# Fitting a minibinder to a DUF7683 domain

The surface this binder covers is a stretch of beta strands and neighbouring loops, where aromatic rings lie among acidic side chains. It belongs to a DUF7683 domain-containing protein from Flavobacteriaceae, and the sequence here may be one domain of that protein.

Target sequence: MKKDFKIQRSITFYEKSGETLIGERILLEEDFPLLELKRMFETSEKDPLLYEQYNINKEMANRIANMIDFSFDFDKYEYFFETFNVDLEIGNGVRSKDH

The binder is an 80-residue helical protein that faces the target mainly with its first two helices.

Starting sequence: SELKRYLRTLRRILEKLKKSKSPENYEFIIIKLAPIAEVFGLAEEAEEVKKEFKKDPEKVPEALKKLIEKLKKIIREEMQ

Co-folded model of the target and the binder:
């Protein structure tokens, strides 16, 4: 297992139809350490570093909203937890509309 | 639907693949694709890309694109 990747974790969201990413909220490791993330998702031993994509349901969203200032709207969007390796544009955590 | 979720992540992976020429990025993408490939019966093809990465990393982007396109095709056929 490669532990030398620089990674970034995020909440991504999409309109209920379509494949185009609408937005992305970067999650800081200090707010979301790996152990806390593992408790939140039903993970397998095959994904020990949470590199797979996970659905975020309302119960998970409530827990996340207690940790950061982020609003969920499940009438409009579907939400996922994702992890990717870092590059400079994605590592800044800002896509055009976050602010 | 779960099938739609896989198409969404595959599109993100393909976009990330196009933006970077880094072997580290290729390696991470291989790791991310492997469990998806297993779900759709392409685990052996994913392992072949891992072997190709060790032997000739310059061929990996094309191998990854082919695997991603094959996965998308399988998923879309299952959605029918």
């Amino acid at each position: 297992m490669k532990k030398d990747f620089k990674i970034q974790r995020s909440i991504t969201f999409y309109e209920k139809s379509g494949e185009t990413l609408i937005g992305e909220r970067i999650l800081l490791e200090e707010d979301f350490p790996l152990l806390e993330l593992k408790r939140m998702f039903e993970t397998s031993e095959k994904d020990p570093l949470l590199y797979e994509q996970y659905n975020i349901n309302k119960e998970m969203a409530n827990r996340i909203a207690n940790m950061i200032d982020f609003s969920f709207d499940f009438d409009k969007y579907e939400y996922f937890f994702e992890t990717f390796n870092v590059d400079l544009e994605i590592g800044n955590g800002v896509r055009s509309k976050d602010h | 639907s779960e099938l739609k979720r896989y198409l969404r992540t595959l599109r993100r992976i393909l976009e990330k693949l196009k933006k970077s020429k880094s072997p580290e990025n290729y390696e991470f993408i291989i790791i991310k694709l492997a469990p998806i490939a297993e779900v759709f019966g392409l685990a052996e093809e994913a392992e072949e890309v891992k072997k190709e990465f060790k032997k000739d990393p310059e061929k990996v982007p094309e191998a990854l694109k082919k695997l991603i396109e094959k996965l998308k095709k399988i998923i879309r056929e299952e959605m029918q």

All structures and changes in binding here are computed, not measured. Each round applies mutations to the best design so far, called the baseline. Mutations are always in the binder.

## Round 1

Does R11K + F28Q + K32Y weaken or strengthen the binder's grip? It is predicted to weaken it greatly, and the starting design stays.

In helix 2, binder Phe28 nestles among target Phe5, Ile7, Tyr51 and Phe84, while binder Lys32 hydrogen-bonds to the backbone of target Tyr51 and Thr83. In helix 1, Arg11 bonds to target Thr20. The variant cannot be placed reliably, so the lost aromatic packing is only one possible cause.

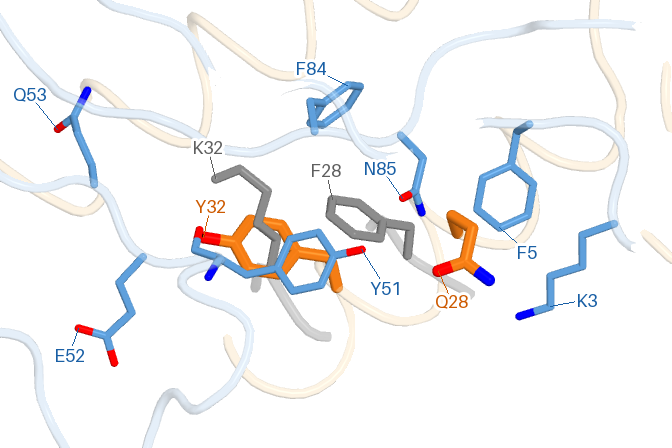
F28Q and K32Y near target Phe5, Tyr51 and Phe84, with old side chains gray, new ones orange and target residues blue. These views use one predicted model apiece and draw its polar contacts as dashes; some don't hold up in repeat predictions, and the text doesn't count them.

## Round 2

Compared with the baseline, does K4R + T9F + E24T improve binding? Yes, predicted binding improves, and all three mutations are carried forward.

Binder Thr9 in helix 1 hardly reaches the target, whereas Phe9 lies against target Glu52, Gln53, Glu82 and Phe84. Binder position 4 moves its backbone hydrogen bond from target Lys16 to Ser17, and Thr24 in helix 2 settles against target Phe5. The larger ring at position 9 plausibly fills a gap, though its contribution is not isolated.

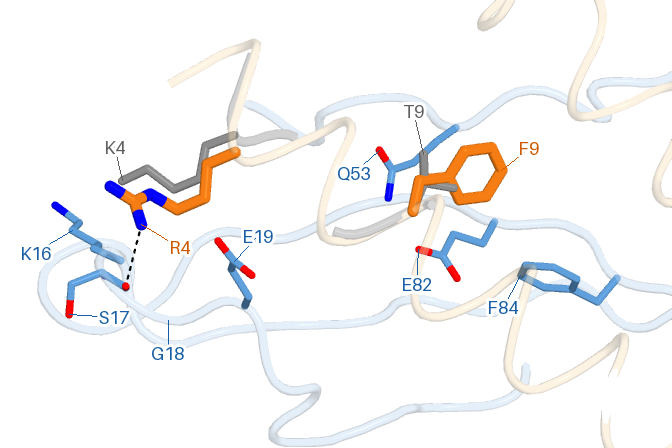
T9F and K4R with target Lys16, Ser17, Gln53 and Phe84.

## Round 3

What is the verdict on R12Q? Strongly unfavourable: computed binding falls a long way, and the mutation is dropped.

Arg12 in helix 1 forms salt bridges with target Glu24 and Glu82 and rests on target Leu21 and Phe84. Glutamine, shorter and neutral, only grazes this patch, and binder Phe9 and Ile13 also lose contact with target Phe84. The site appears to need a long, positive side chain.

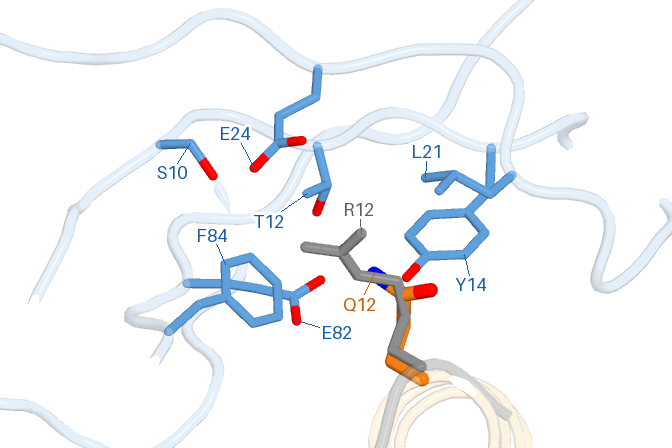
R12Q with target Leu21, Glu24, Glu82 and Phe84.

## Round 4

Does S1D + R4K + F9L loosen or tighten the grip? Neither: the modelled grip is essentially unchanged, so the baseline stands.

Binder Leu9 keeps only target Gln53 of the ring's partners, and binder Lys4 returns to the backbone of target Lys16. Asp1, at the binder's tip, brings a negative charge near target Glu78. These look like losses, so the contacts do not explain the level result.

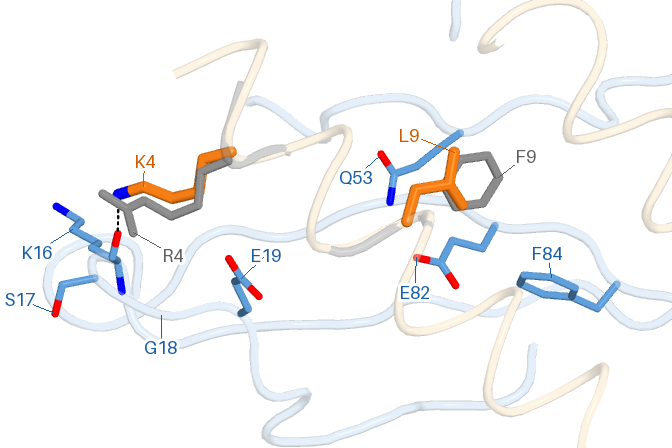
F9L and R4K with target Lys16, Ser17, Gln53 and Phe84.

## Round 5

Does the R5Q + R8A + I74K version bind better than the baseline? No, predicted binding declines steeply, and it is set aside.

Arg8 in helix 1 covers target Tyr14, Glu19 and Phe80, bonds to the target backbone at Glu15, Lys16 and Gly18, and pairs with target Glu78. Alanine keeps only the Tyr14 contact, probably leaving this patch underfilled. Binder Gln5 also loses arginine's bonds to target Gln53, while position 74 in helix 4 has no lasting target contact either way.

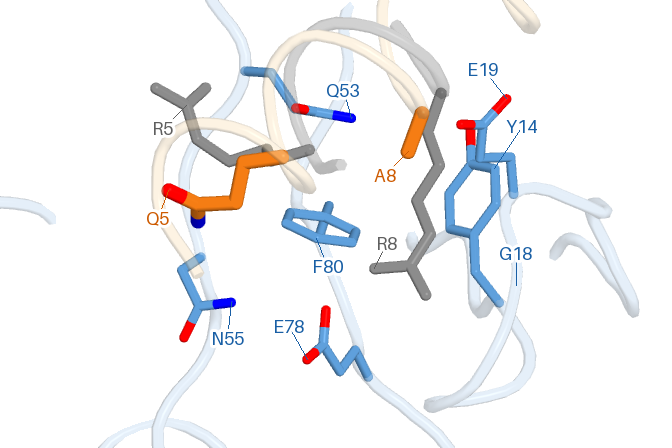
R8A and R5Q with target Tyr14, Gln53, Glu78 and Phe80.

## Round 6

How should K32W be judged? Very unfavourably: modelled binding drops sharply, so lysine stays.

Tryptophan lies against target Tyr51, Phe84 and Asn85 and keeps the backbone bond to target Thr83, but loses the one to Tyr51. Its helix 2 neighbour Phe28 also loses contact with target Thr83 and Phe84. The bulky ring seems to crowd a site suited to a slender hydrogen-bond donor.

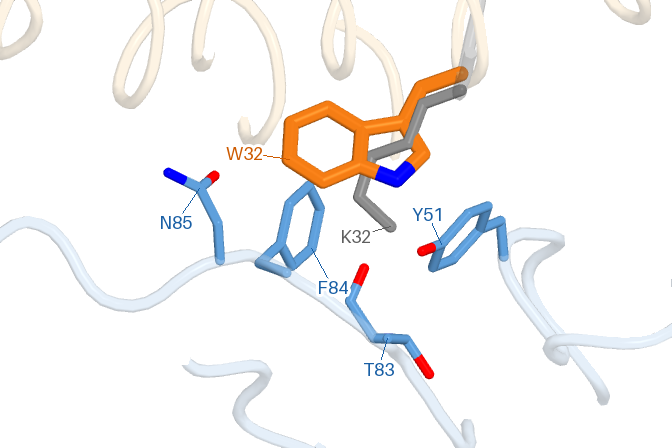
K32W with target Tyr51, Thr83, Phe84 and Asn85.

## Round 7

Is the grip weaker or stronger with L7K + I13G + E27Y? It is predicted to be far weaker, and none of these is kept.

In the baseline, binder Leu7, Ile13 and Glu27 touch target Glu19, Phe84 and Phe5, respectively. No dependable bound arrangement emerges for the variant. Glycine removes a hydrophobic side chain and may destabilise helix 1, but any of the three could contribute.

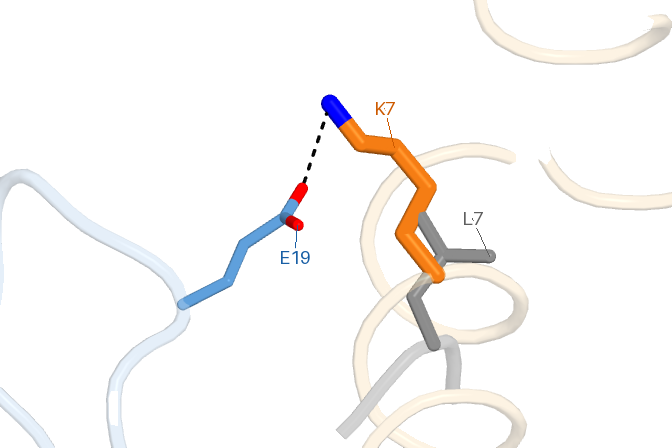
L7K beside target Glu19.

## Round 8

Does S1D + R8A + K19E improve on the baseline? No, computed binding is much poorer, and the baseline holds.

Binder Ala8 touches target Tyr14 and Glu19 but loses arginine's polar bonds and its reach to target Phe80. Binder Asp1 again approaches the like-charged target Glu78, and binder position 19 gives up a faint contact with target Asp87. Both alanine variants fare badly, hinting that position 8 needs more bulk.

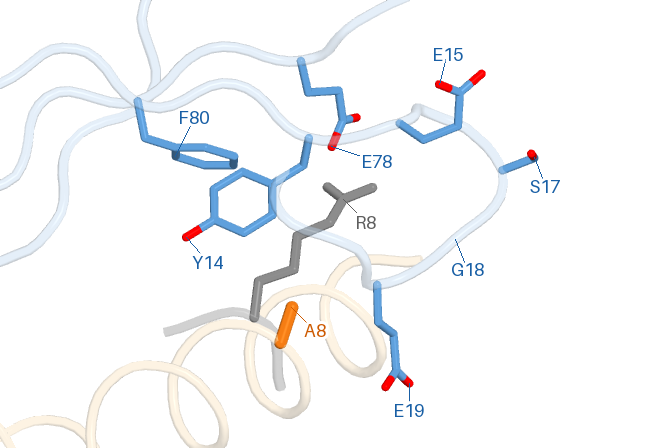
R8A with target Tyr14, Glu19, Glu78 and Phe80.

## Round 9

What verdict does R5V + R8L + F28R earn? A very unfavourable one: predicted binding plunges, and the set is discarded.

The mutations replace two helix 1 arginines that bond to the target backbone and put a charge where binder Phe28 meets a largely hydrophobic cluster. The variant's position is too uncertain to read new contacts. As in round 1, losing Phe28 is a plausible but unproven cause.

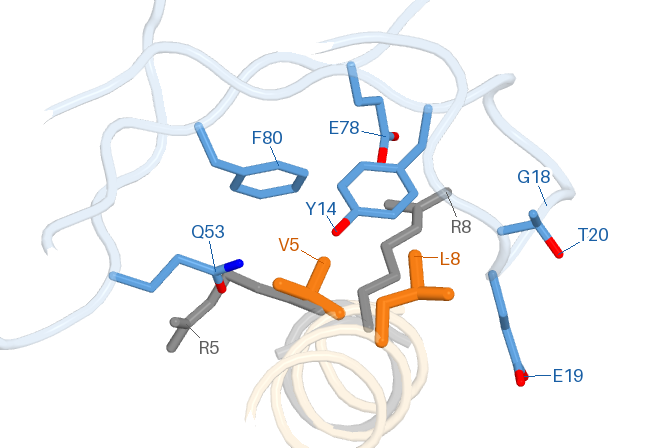
R8L and R5V, laid onto the baseline's pose, with target Tyr14, Glu19, Gln53 and Phe80.

## Round 10

Does F9I + R12K + N25V weaken or strengthen the hold? It weakens the modelled hold severely and is not retained.

Binder Lys12 preserves both salt bridges but no longer touches target Leu21. Binder Ile9 reaches only target Gln53, while Val25 in helix 2 gains contact with target Asp87. Reduced packing may be the cost, and keeping the charge at position 12 is not enough to protect this combination.

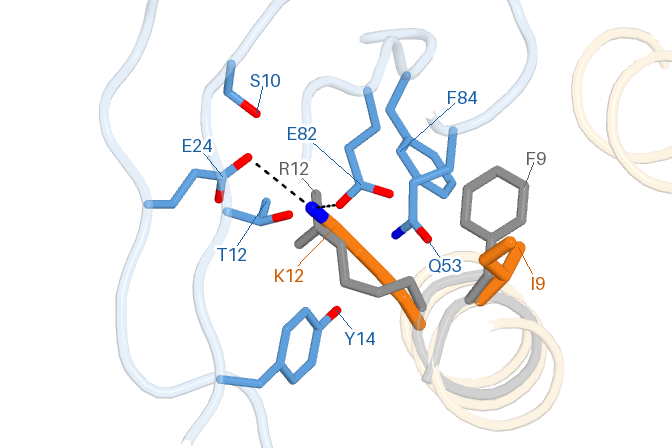
R12K and F9I with target Glu24, Gln53, Glu82 and Phe84.

## Round 11

Next to the baseline, is binding improved by R11N + K19N + R76E? No, predicted binding is on a par, and the baseline remains.

Binder position 11 loses its hydrogen bond to target Thr20, and position 19 its glancing contact with target Asp87. In helix 4, reversing the charge of Arg76 removes a salt bridge to target Glu19. These links appear dispensable, perhaps because water can satisfy the same groups.

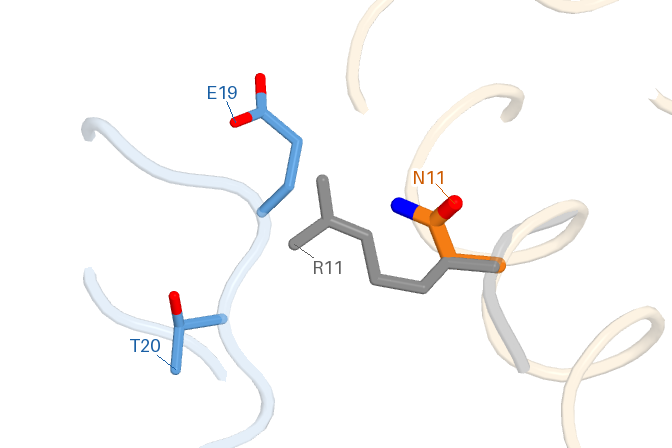
R11N with target Glu19 and Thr20.

## Round 12

How does R5A + R12Y + I13H rate for binding? Very poorly: computed binding goes far down, and the mutations are left behind.

All three sit in helix 1. Tyrosine cannot replace binder Arg12's salt bridges, alanine offers little to target Gln53 and Phe80, and histidine is more polar than the isoleucine beside target Phe84. With no trustworthy model of this complex, these remain chemical inferences.

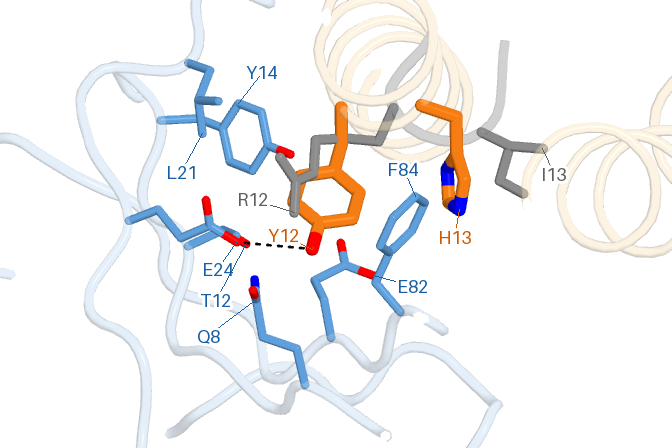
R12Y and I13H with target Leu21, Glu24, Glu82 and Phe84.

## Round 13

Will R5F + F9Q + K32L loosen or tighten the grip? It is expected to loosen it greatly, so the baseline is unchanged.

Binder Phe5 and Leu32 make no lasting target contact, giving up backbone bonds to target Gln53, Tyr51 and Thr83. Binder Gln9 trades broad packing for a hydrogen bond to target Gln53. The binder shifts, and its Arg12 parts from target Leu21 and Glu24, suggesting that the replaced residues together help position it.

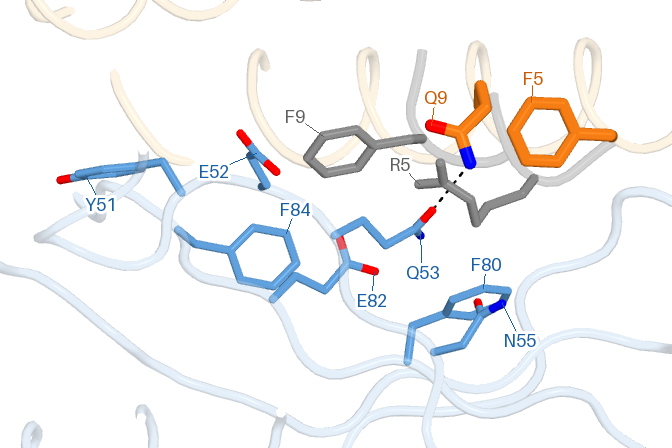
F9Q and R5F with target Glu52, Gln53, Phe80 and Phe84.

## Round 14

Does the R5Q + R8L + K19E version bind better than the baseline? No, modelled binding is about level, and it is not adopted.

Binder Leu8 keeps the packing against target Tyr14, Glu19 and Phe80, while binder Arg4 takes over Arg8's backbone bonds. Binder Gln5 still hydrogen-bonds to target Gln53, and binder position 19 loses only its light touch on target Asp87. A level result can hide opposing effects.

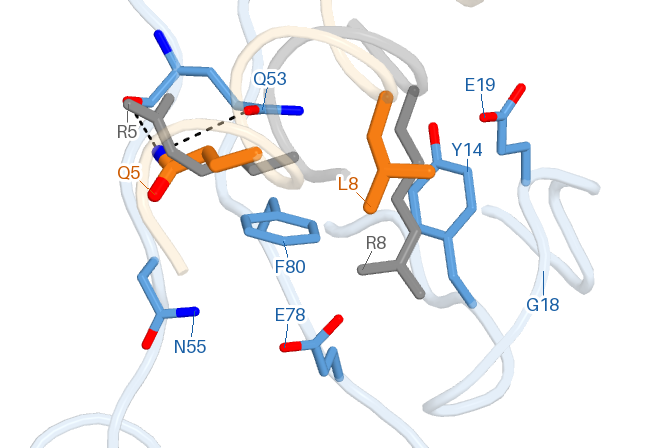
R8L and R5Q with target Tyr14, Glu19, Gln53 and Phe80.

## Round 15

What is the verdict on R8L alone? Favourable: predicted binding goes up, and this becomes the baseline.

Leucine gives up the salt bridge to target Glu78 but offers a hydrophobic surface to target Tyr14 and Phe80. Binder Arg4 again picks up the backbone of target Glu15, Lys16 and Gly18. The likely advantage is a division of labour, with leucine covering more than alanine can and an arginine one helical turn away supplying the hydrogen bonds.

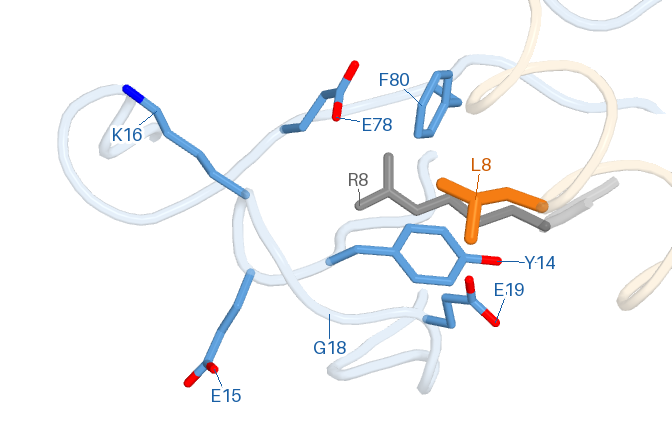
R8L with target Tyr14, Glu19, Glu78 and Phe80.

## Round 16

Does adding R5Q weaken or strengthen the grip? It weakens the computed grip, so the baseline keeps Arg5.

Glutamine retains the backbone bond to target Gln53 and the contact with target Phe80, but no longer packs against Gln53. Losing that contact, or a positive charge near an acidic surface, may explain the decline. This cost could have masked leucine's benefit in round 14.

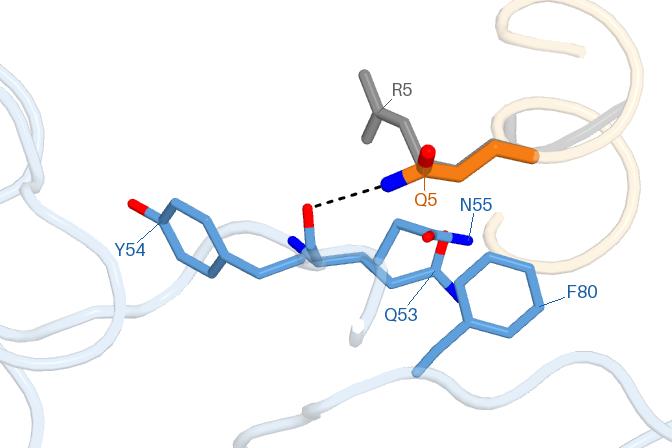
R5Q with target Gln53, Tyr54, Asn55 and Phe80.

## Round 17

Compared with the baseline, does R5Q + R11K + K32Q improve binding? Yes, predicted binding improves, and all three are kept.

Binder Lys11 retains arginine's contacts with target Glu19 and adds a salt bridge to it. Binder Gln32 preserves the backbone bonds to target Tyr51 and Thr83 without a charge, and binder Gln5 behaves as in round 16. Since R5Q alone is unfavourable, the gain presumably depends on R11K, K32Q or both.

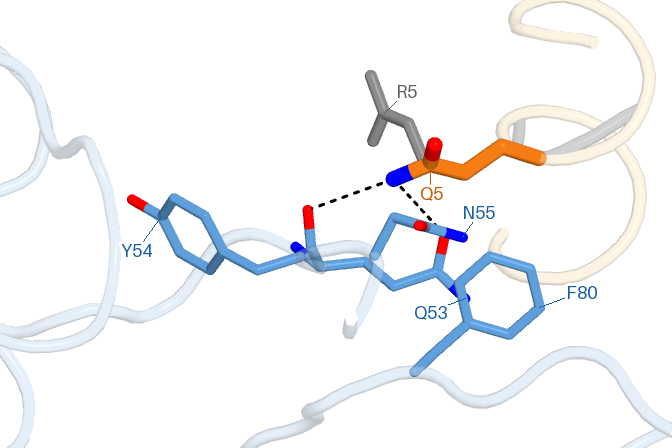
R5Q beside target Gln53 and Phe80.

## What the predictions favour

The best design comes from round 17 and is predicted to bind far better than the start. It carries K4R + R5Q + R8L + T9F + R11K + E24T + K32Q.

Final sequence: SELRQYLLFLKRILEKLKKSKSPTNYEFIIIQLAPIAEVFGLAEEAEEVKKEFKKDPEKVPEALKKLIEKLKKIIREEMQ

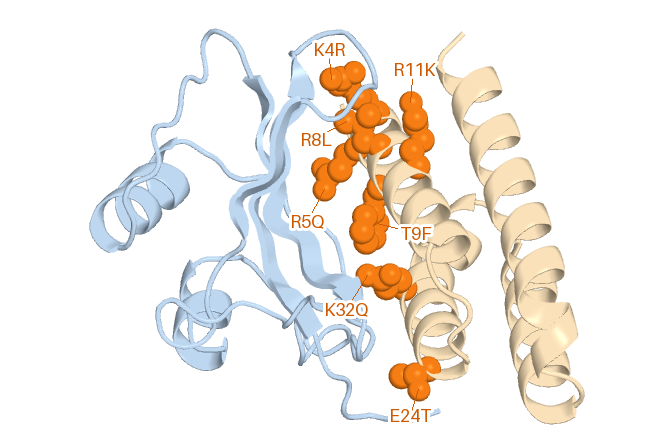
The whole final complex, with the target pale blue, the binder pale orange and side chains that differ from the start as orange spheres.

On binder helix 1, single mutations give the clearest support to Arg12, which bridges target Glu24 and Glu82, and to Leu8 over target Tyr14 and Phe80, with binder Arg4 bonding to the nearby backbone. Binder Phe9 and Ile13 cover target Phe84, although leucine at position 9 is tolerated in one combination. Position 5 suits a hydrogen-bond donor for target Gln53, with arginine ahead of glutamine in the direct comparison.

On helix 2, the predictions favour keeping Phe28 in the target's aromatic cluster, though it is never mutated alone. Position 32 suits a slender donor, lysine or glutamine, that reaches the backbone of both target Tyr51 and Thr83. Elsewhere, binder positions 11, 19 and 76 seem more forgiving.

The predictions argue most directly against glutamine at binder position 12 and tryptophan at 32. Less certainly, because the evidence comes from combinations, they also discourage alanine at 8, nonpolar residues at 5 or 32, glycine or histidine at 13, and polar replacements for Phe28.